The target is ribosomal protein S18 acetylase RimI-like enzyme from Actinomycetes.

Target sequence: MTVEIRPAVPAEYDAVGELTVEAYSHDGFVRGEYAMTLRAAADRAAKAELWVAADASGLLGTVTYCPVGSVYREIGRDDEGEFRMLGVAGRARGLGIGTALTEHCISRTRELGQRRIVMSSAVYMTTAHRIYERLGFVRLPERDWSPIPGVDLYAFALDL

Starting design, an 86-residue minibinder: NEKRKEFREALQTLIDEAAEYGGNNSDEYKELAEKVKKEDPFEVFKEFLELLKEDFTSSDSKISDEMKFVLAEMVRFVRRLAKRLE

Folding the sequences together gives this model.
Amino acid sequence: MTVEIRPAVPAEYDAVGELTVEAYSHDGFVRGEYAMTLRAAADRAAKAELWVAADASGLLGTVTYCPVGSVYREIGRDDEGEFRMLGVAGRARGLGIGTALTEHCISRTRELGQRRIVMSSAVYMTTAHRIYERLGFVRLPERDWSPIPGVDLYAFALDL
Amino acid sequence: NEKRKEFREALQTLIDEAAEYGGNNSDEYKELAEKVKKEDPFEVFKEFLELLKEDFTSSDSKISDEMKFVLAEMVRFVRRLAKRLE
């Protein structure tokens, strides 16, 4: 399988939005949010780095890398890389796409000379947590936070 | 202006989504969805966040943790639009 990790192109933004919603809601009942997700994908590409994993069959996954200065940064400090919104298409699960996209973000952080990469992830996303742990991320509890009461995000970090 | 219109439209979409999935406060969300058309969108957003907090933290919440996260992402987007108007 030849998987390419590259920036999303504008023609792909709608598909990236759909993939992101699907990765977070496998029941398919969050229809009205497609409009907001579509807007957010174009906004992320403009204000951050919107990356995809793709092969001949199409999009397999996506991640948003949030460089220093991006309004999308949440917990990262000026000497840290940060990524958000890692999503893998249902048909691509079990192919190592989530790991490959995370490794890309690690490499991107090294390229920018940063000492650490961080991210925060919802507490219920245990499969994603296993990917991060396997790659050497450790909990960073002092950076845990809640964007809204009742939604808790666990922070993770990997020193480079 | 265009930024205020964008904020109001995004808030409308968010409230409509919460009304569809919003457990104990579904009728209240529908009422707010009508208010956002005419009233100060900052005040409506404030009211909406209080209702959402009640739904998210209720022990008998019908909203899945996955859906709570999706709605929270939409809230963060709407907050960014609101911040542009400050």
């Amino acid at each position: 399988m030849t998987v390419e990790i590259r920036p999303a192109v504008p023609a792909e933004y709608d598909a990236v939005g759909e993939l992101t919603v699907e990765a977070y809601s496998h029941d398919g009942f969050v229809r009205g949010e497609y409009a907001m997700t579509l807007r957010a994908a174009a906004d992320r590409a403009a204000k951050a780095e919107l990356w995809v994993a793709a092969d001949a069959s199409g999009l397999l996954g996506t991640v948003t890398y949030c460089p220093v200065g991006s309004v999308y940064r949440e917990i990262g400090r000026d000497d840290e890389g940060e990524f958000r919104m890692l999503g893998v298409a249902g048909r691509a699960r079990g192919l190592g796409i989530g790991t490959a996209l995370t490794e890309h973000c690690i490499s991107r952080t090294r390229e920018l000379g940063q000492r650490r990469i961080v991210m925060s992830s919802a507490v219920y996303m245990t499969t994603a947590h296993r990917i991060y742990e396997r790659l050497g991320f450790v909990r960073l509890p002092e950076r845990d936070w809640s964007p809204i009461p009742g939604v808790d995000l666990y922070a993770f970090a990997l020193d480079l | 202006n265009e930024k205020r219109k964008e904020f109001r439209e995004a808030l409308q979409t968010l409230i409509d989504e919460a009304a569809e999935y919003g457990g104990n406060n579904s009728d209240e969300y529908k009422e707010l969805a009508e208010k956002v058309k005419k009233e100060d969108p900052f005040e409506v957003f404030k009211e909406f966040l209080e209702l959402l907090k009640e739904d998210f933290t209720s022990s008998d919440s019908k909203i899945s943790d996955e859906m709570k996260f999706v709605l929270a992402e939409m809230v963060r987007f709407v907050r960014r639009l609101a911040k542009r108007l400050e």

Every structure and every gain or loss in binding described here was computed, by a model judging predicted interfaces, and none of it was measured.

## Mutant 1: E17F

The first baseline was the starting design itself. E17, on the binder's first helix, lay against the target's E33, and its side chain made an H-bond to the backbone of the target's G32. The swap replaced this acid with a large aromatic.

E17F was predicted to be tolerated, with binding about level with the baseline, which stayed in place. F17 still rested against E33 but no longer had the H-bond to G32. Phenylalanine has no polar group to replace that bond, so the bond was probably worth little here, or the ring's added bulk made up for it.

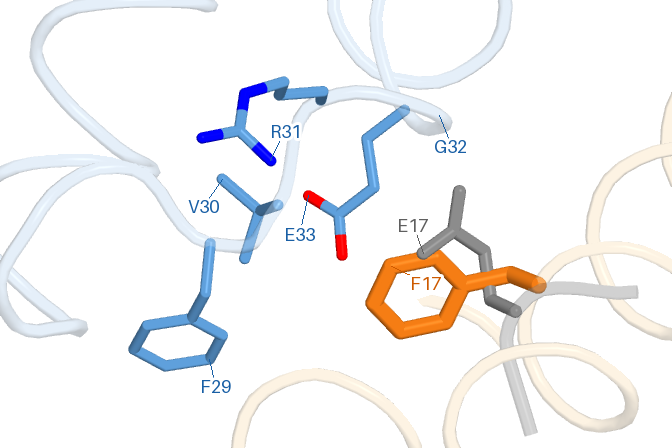
E17F on the binder, with target residues F29, V30, R31, G32 and E33; the old side chain is gray, the new one orange and the target's residues blue. The close-ups each come from a single predicted structure, whose polar contacts are dashed; the text counts only contacts that most of the models share.

## Mutant 2: A72K

A72 sat on the binder's fourth helix, its small side chain against V151 in a target loop. The swap put a long, positively charged lysine there.

The calculation disfavored A72K, and the starting design remained the baseline. The mutant's complex was not predicted reliably, so no new contacts can be read from it. A likely reason is that a long charged chain suits the space beside a valine less well than a small nonpolar one.

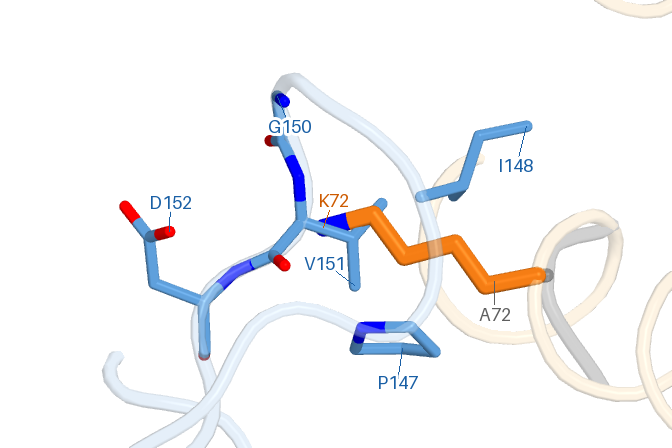
A72K, laid onto the earlier design's pose, with target residues P147, I148, G150, V151 and D152.

## Mutant 3: K53L

K53, on the binder's third helix, lay against the target's P149, a loop residue. Leucine kept a mid-sized side chain there but removed the charge.

Predicted affinity was essentially unchanged, and the baseline was kept. The model did not settle on a dependable pose, so what L53 touched is unknown. The result suggests that the positive charge at this position was not essential, which is reasonable for a residue whose only listed neighbor was an uncharged proline.

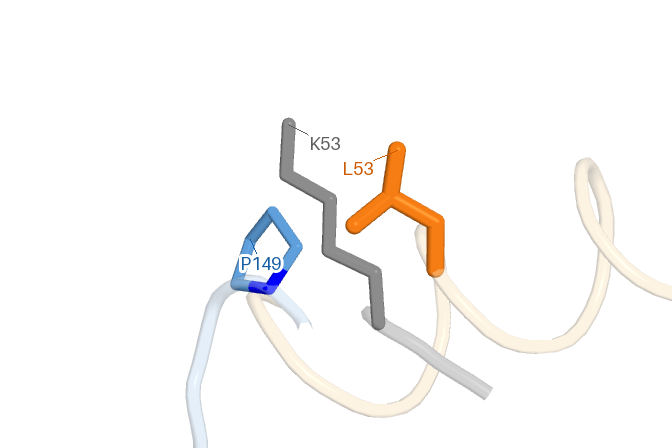
K53L with target residue P149.

## Mutant 4: F69A

F69, on the fourth helix, filled a pocket formed by the target's Y24, A122, Y124 and L153. Alanine cut the side chain back to a single methyl group.

F69A was expected to be a weaker binder, and the starting design stayed as the baseline. Its pose was too uncertain to show what replaced the lost contacts. The simplest inference is that alanine is too small to fill a space that the aromatic ring had occupied among four target residues.

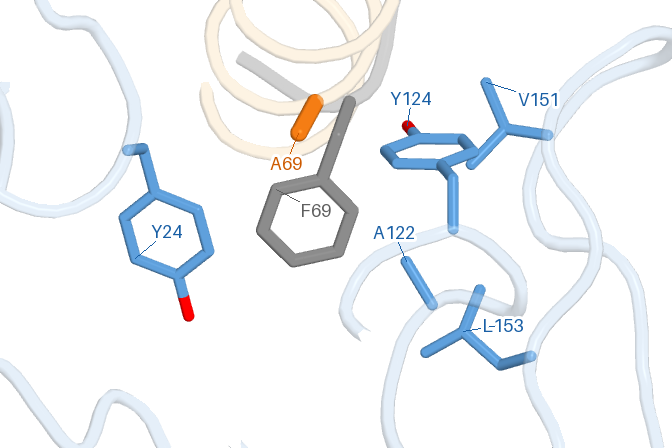
F69A with target residues Y24, A122, Y124, V151 and L153.

## Mutant 5: R80V

R80, on the fourth helix, lay against the target's Y72 and made an H-bond to it, but it also sat close to another positive charge, the target's R84. Valine is shorter, uncharged and nonpolar.

This swap was predicted to boost binding by a large margin, and the R80V design became the baseline. V80 rested against the target's V71 and Y72. Elsewhere, the binder's own R84 gained contact with the target's K47, while the binder's E66, E73 and F77 lost contacts with the target's Y124, R84 and R39 respectively. The gain probably reflects relief from the repulsion between like charges, together with a better match to a largely nonpolar patch.

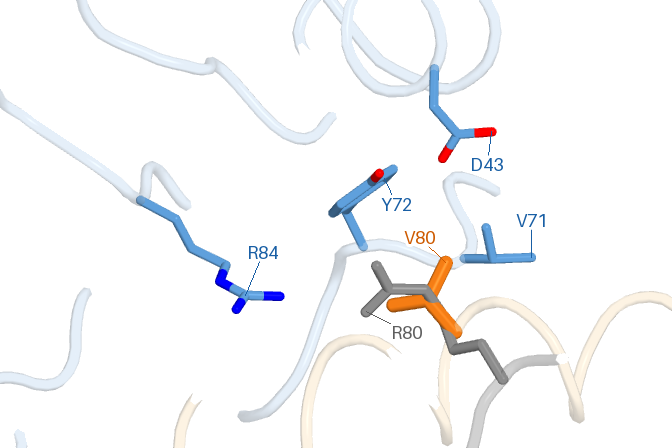
R80V with target residues D43, V71, Y72 and R84.

## Mutant 6: K53E

This swap returned to position 53, where K53 still lay against the target's P149. Glutamate reversed the charge.

K53E was predicted to be tolerated, making no real difference, so the R80V design stayed the baseline. E53 kept the contact with P149, and the binder's R84 gained a salt bridge with the target's D43. With the proline contact intact and no charged partner listed for residue 53, its charge probably mattered little.

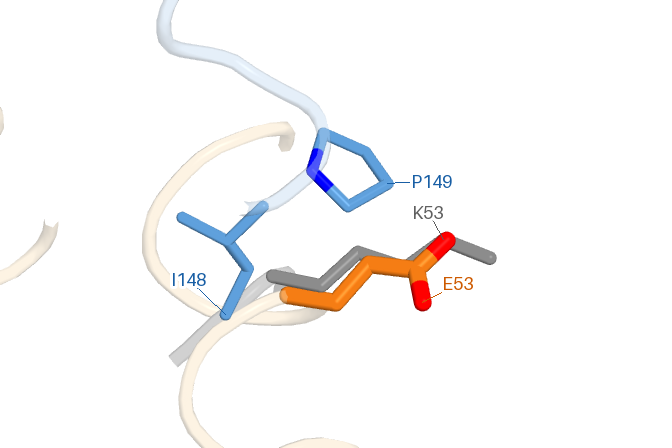
K53E with target residues I148 and P149.

## Mutant 7: R76E

R76, on the fourth helix, formed a salt bridge with the target's E74 and lay against W145 and P147, although the target's R84 was also nearby. Glutamate put a negative charge in its place.

R76E was predicted to be severely damaging, and the baseline did not change. E76 still touched W145 and P147, but it now faced E74 with a like charge. The binder's E73 gained a salt bridge with the target's R84 and F77 regained contact with R39, while the binder's R84 lost K47. Turning an attraction to E74 into a repulsion is the likeliest cause, and the contacts gained elsewhere did not make up for it.

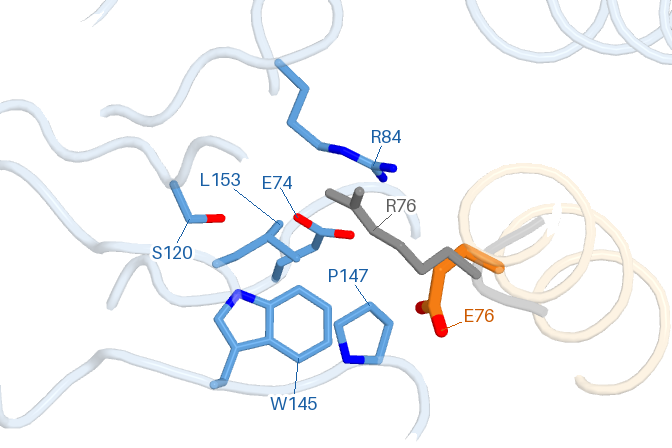
R76E with target residues E74, R84, S120, W145, P147 and L153.

## Mutant 8: V75F

V75, on the fourth helix, lay against I148 in the target's loop. Phenylalanine kept the side chain nonpolar but made it much larger.

The calculation placed V75F about even with the R80V baseline, which was retained. F75 still touched I148. Around it, E17 gained contact with V30 and F77 with R39, while R76 lost W145 and R79 lost its H-bond to the backbone of P147. The position seems able to accept a larger nonpolar group, perhaps because the gains and losses nearly balanced.

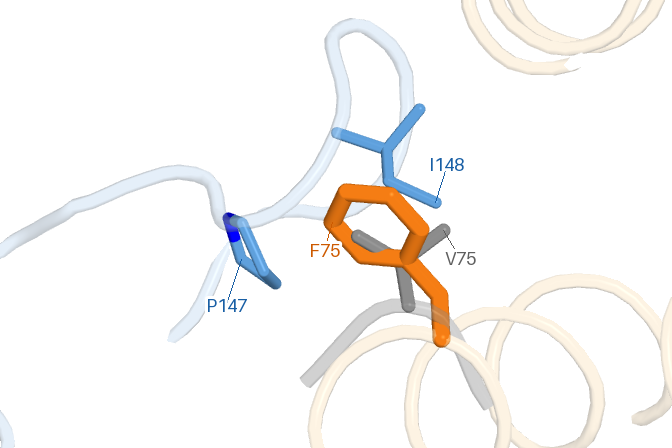
V75F with target residues P147 and I148.

## Mutant 9: R76Y

Here position 76 changed again, from the same arginine with its salt bridge to the target's E74 and its contacts with W145 and P147. Tyrosine offered an aromatic ring and a hydroxyl but no positive charge.

R76Y was expected to be a far weaker binder, so the R80V design remained the baseline. No trustworthy pose came out, and the new contacts are therefore unknown. Like glutamate, tyrosine cannot supply the positive charge that paired with E74, and that shared loss is the most plausible explanation.

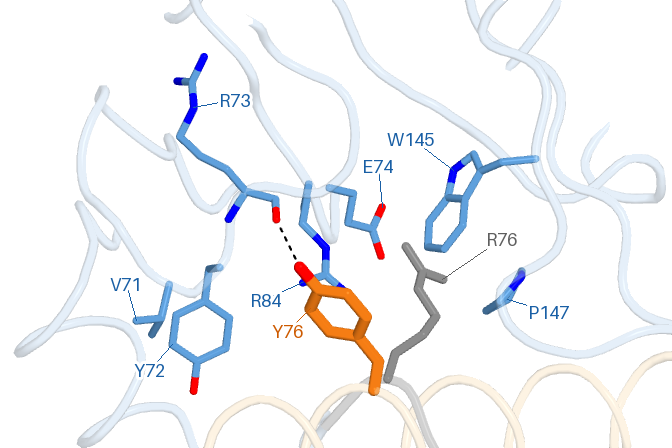
R76Y with target residues V71, Y72, R73, E74, R84, W145 and P147.

## Mutant 10: E73G

E73, on the fourth helix, had only one contact in the baseline, with the target's Y34. Glycine removed the side chain entirely.

E73G was predicted to be advantageous, and the design carrying R80V + E73G became the baseline. G73 had no lasting contact with the target, while the binder's R84 gained a salt bridge with D43. The contacts do not clearly explain the gain. Glycine usually makes a helix less stable, so the result should not be read as a general rule.

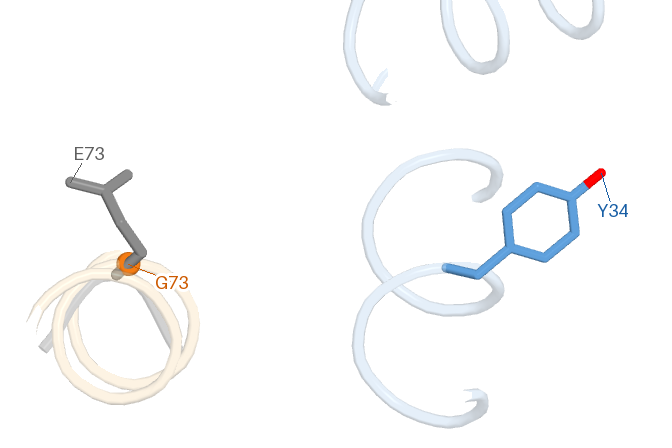
E73G with target residue Y34.

## Mutant 11: K68H

K68, on the fourth helix, made only light contact with the target's G150 and V151. Histidine is shorter, carries a ring and is mostly uncharged at neutral pH.

K68H was predicted to diminish binding sharply, and the baseline held. H68 sat more firmly against V151. Nearby, F56 exchanged V151 for P149, A72 gained I148, T13 lost G32 and L52 lost I148, while K83 gained an H-bond to the backbone of R73. These mixed changes do not account for so large a drop, though the loss of lysine's length or charge may have contributed.

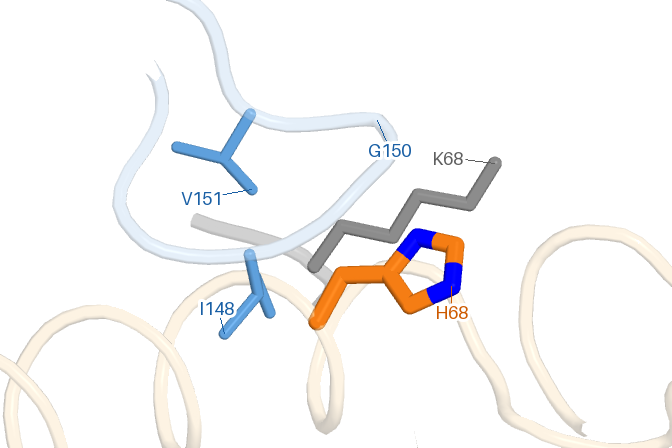
K68H with target residues I148, G150 and V151.

## Mutant 12: R79Y

R79, on the fourth helix, used its side chain to make an H-bond to the backbone of the target's P147. The swap put tyrosine there.

Predicted affinity was much lower, and the R80V + E73G design stayed the baseline. Y79 kept no steady contact with the target. Losing the arginine's reach and H-bond is a reasonable explanation, but only a partial one, since V75F lost the same bond and was still tolerated.

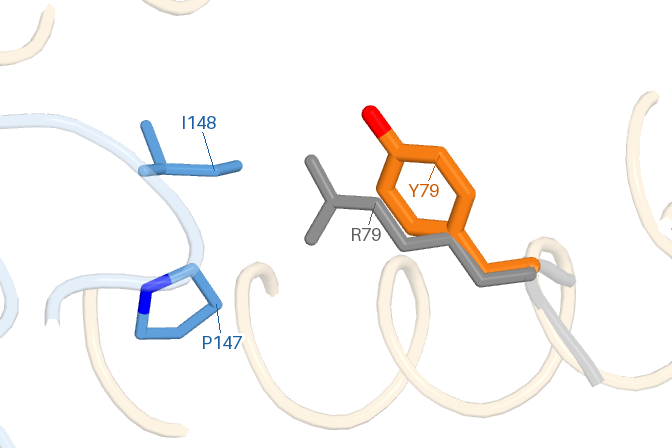
R79Y with target residues P147 and I148.

## Mutant 13: M67S

M67, on the fourth helix, just brushed the target's V30. Serine is smaller and polar.

M67S was predicted to be neutral, and the baseline was unchanged. S67 made no lasting contact with the target. Since the methionine had contributed so little contact in this baseline, there was probably little to lose.

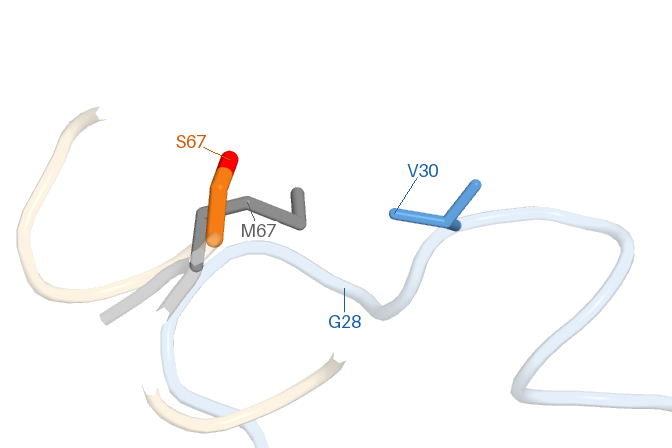
M67S with target residues G28 and V30.

## Mutant 14: R84A

The binder's R84, near the end of the fourth helix, formed a salt bridge with the target's D43 but also lay against K47, another positive charge. Alanine removed both the charge and most of the side chain.

R84A was favored by the calculation, and R80V + E73G + R84A became the baseline. A84 made only slight contact with K47 and V71, and the binder's E6 came near D43, a residue of like charge. Relief from the repulsion with K47 may have outweighed the lost salt bridge.

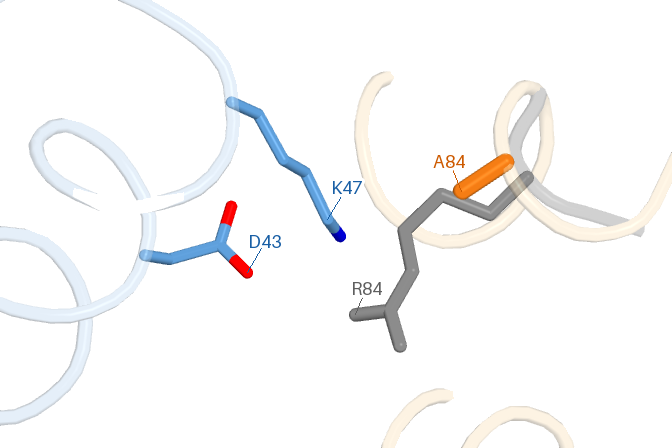
R84A with target residues D43 and K47.

## Mutant 15: K53F

Position 53 changed once more, with K53 still against the target's P149. Phenylalanine brought a bulky aromatic ring.

K53F was expected to be a much weaker binder, and the baseline was kept. F53 still touched P149, while M67 lost V30. Those contacts explain little of the drop. Because leucine and glutamate were both tolerated here, though on earlier baselines, the ring's bulk is a likelier problem than the loss of charge.

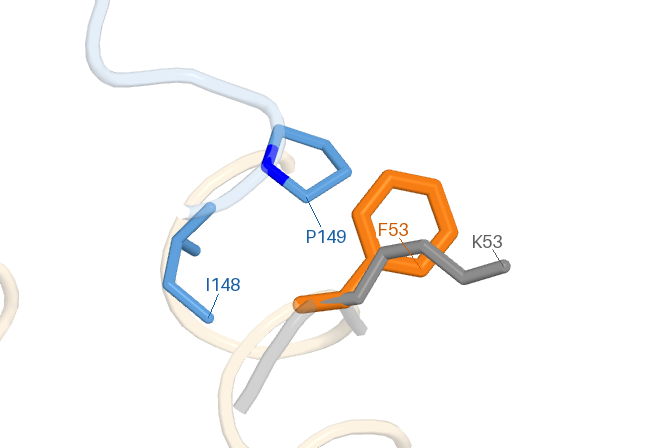
K53F with target residues I148 and P149.

## Mutant 16: K68H

The same swap as in mutant 11 was made on the newer baseline, where K68 again had only light contact with G150 and V151.

K68H was predicted to be damaging here too, and the baseline stood. H68 lightly touched I148, G150 and V151, but the binder's whole placement shifted. T13 exchanged G32 and M36 for E33, E17 lost V30, F56 gained P149 and E66 gained R31. The shift may matter more than histidine's own contacts, though its cause is unclear.

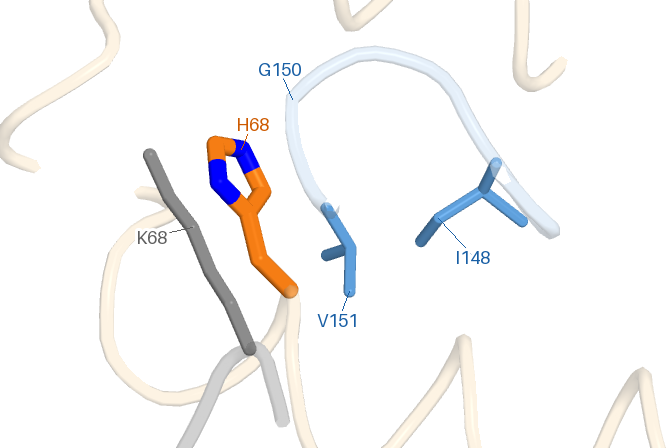
K68H with target residues I148, G150 and V151.

## Best design

The best design carried R80V + E73G + R84A and was predicted to bind far more strongly than the start.

Final sequence: NEKRKEFREALQTLIDEAAEYGGNNSDEYKELAEKVKKEDPFEVFKEFLELLKEDFTSSDSKISDEMKFVLAGMVRFVRVLAKALE

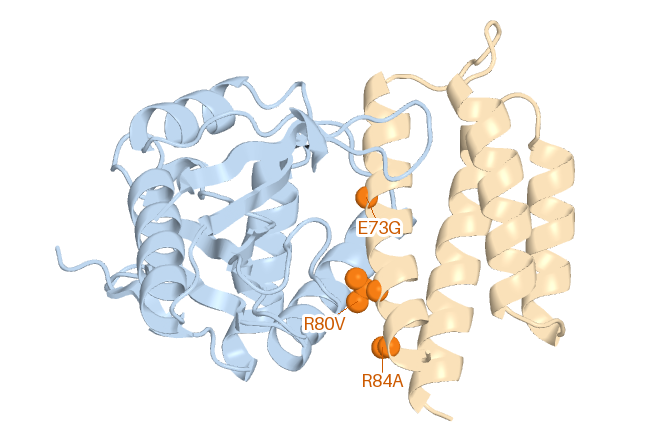
The whole final complex, with the target in pale blue, the binder in pale orange and the side chains that differ from the start as orange spheres.

## What this target wants from a binder

The predictions favor a fourth helix that carries most of the interface, with each position suited to its own neighbors. Position 76 should keep an arginine, which pairs with the target's E74 and rests against W145 and P147; both an acid and an uncharged aromatic were heavily penalized. Arginine is also favored at 79, where it reaches the backbone of P147, and lysine at 68, although the contacts there do not show why.

Nonpolar side chains should match the space available. Position 69 favors a large aromatic among A122, Y124 and V151, while 72 favors a small residue beside V151. Position 75 accepts either valine or phenylalanine against I148, and 80 favors valine over arginine beside Y72.

Some positions are more permissive. Position 53 accepts lysine, leucine or glutamate near P149 but not phenylalanine, while 17 and 67 each tolerated the one swap tried.

The main thing to avoid is a positive charge placed near the target's own R84 or K47 without enough in return. Losing arginine at 80 and at 84 was favored, yet R76 also sits near the target's R84 and is still needed, so the whole neighborhood matters more than any single charge. The benefit of glycine at 73 is best treated as particular to this design.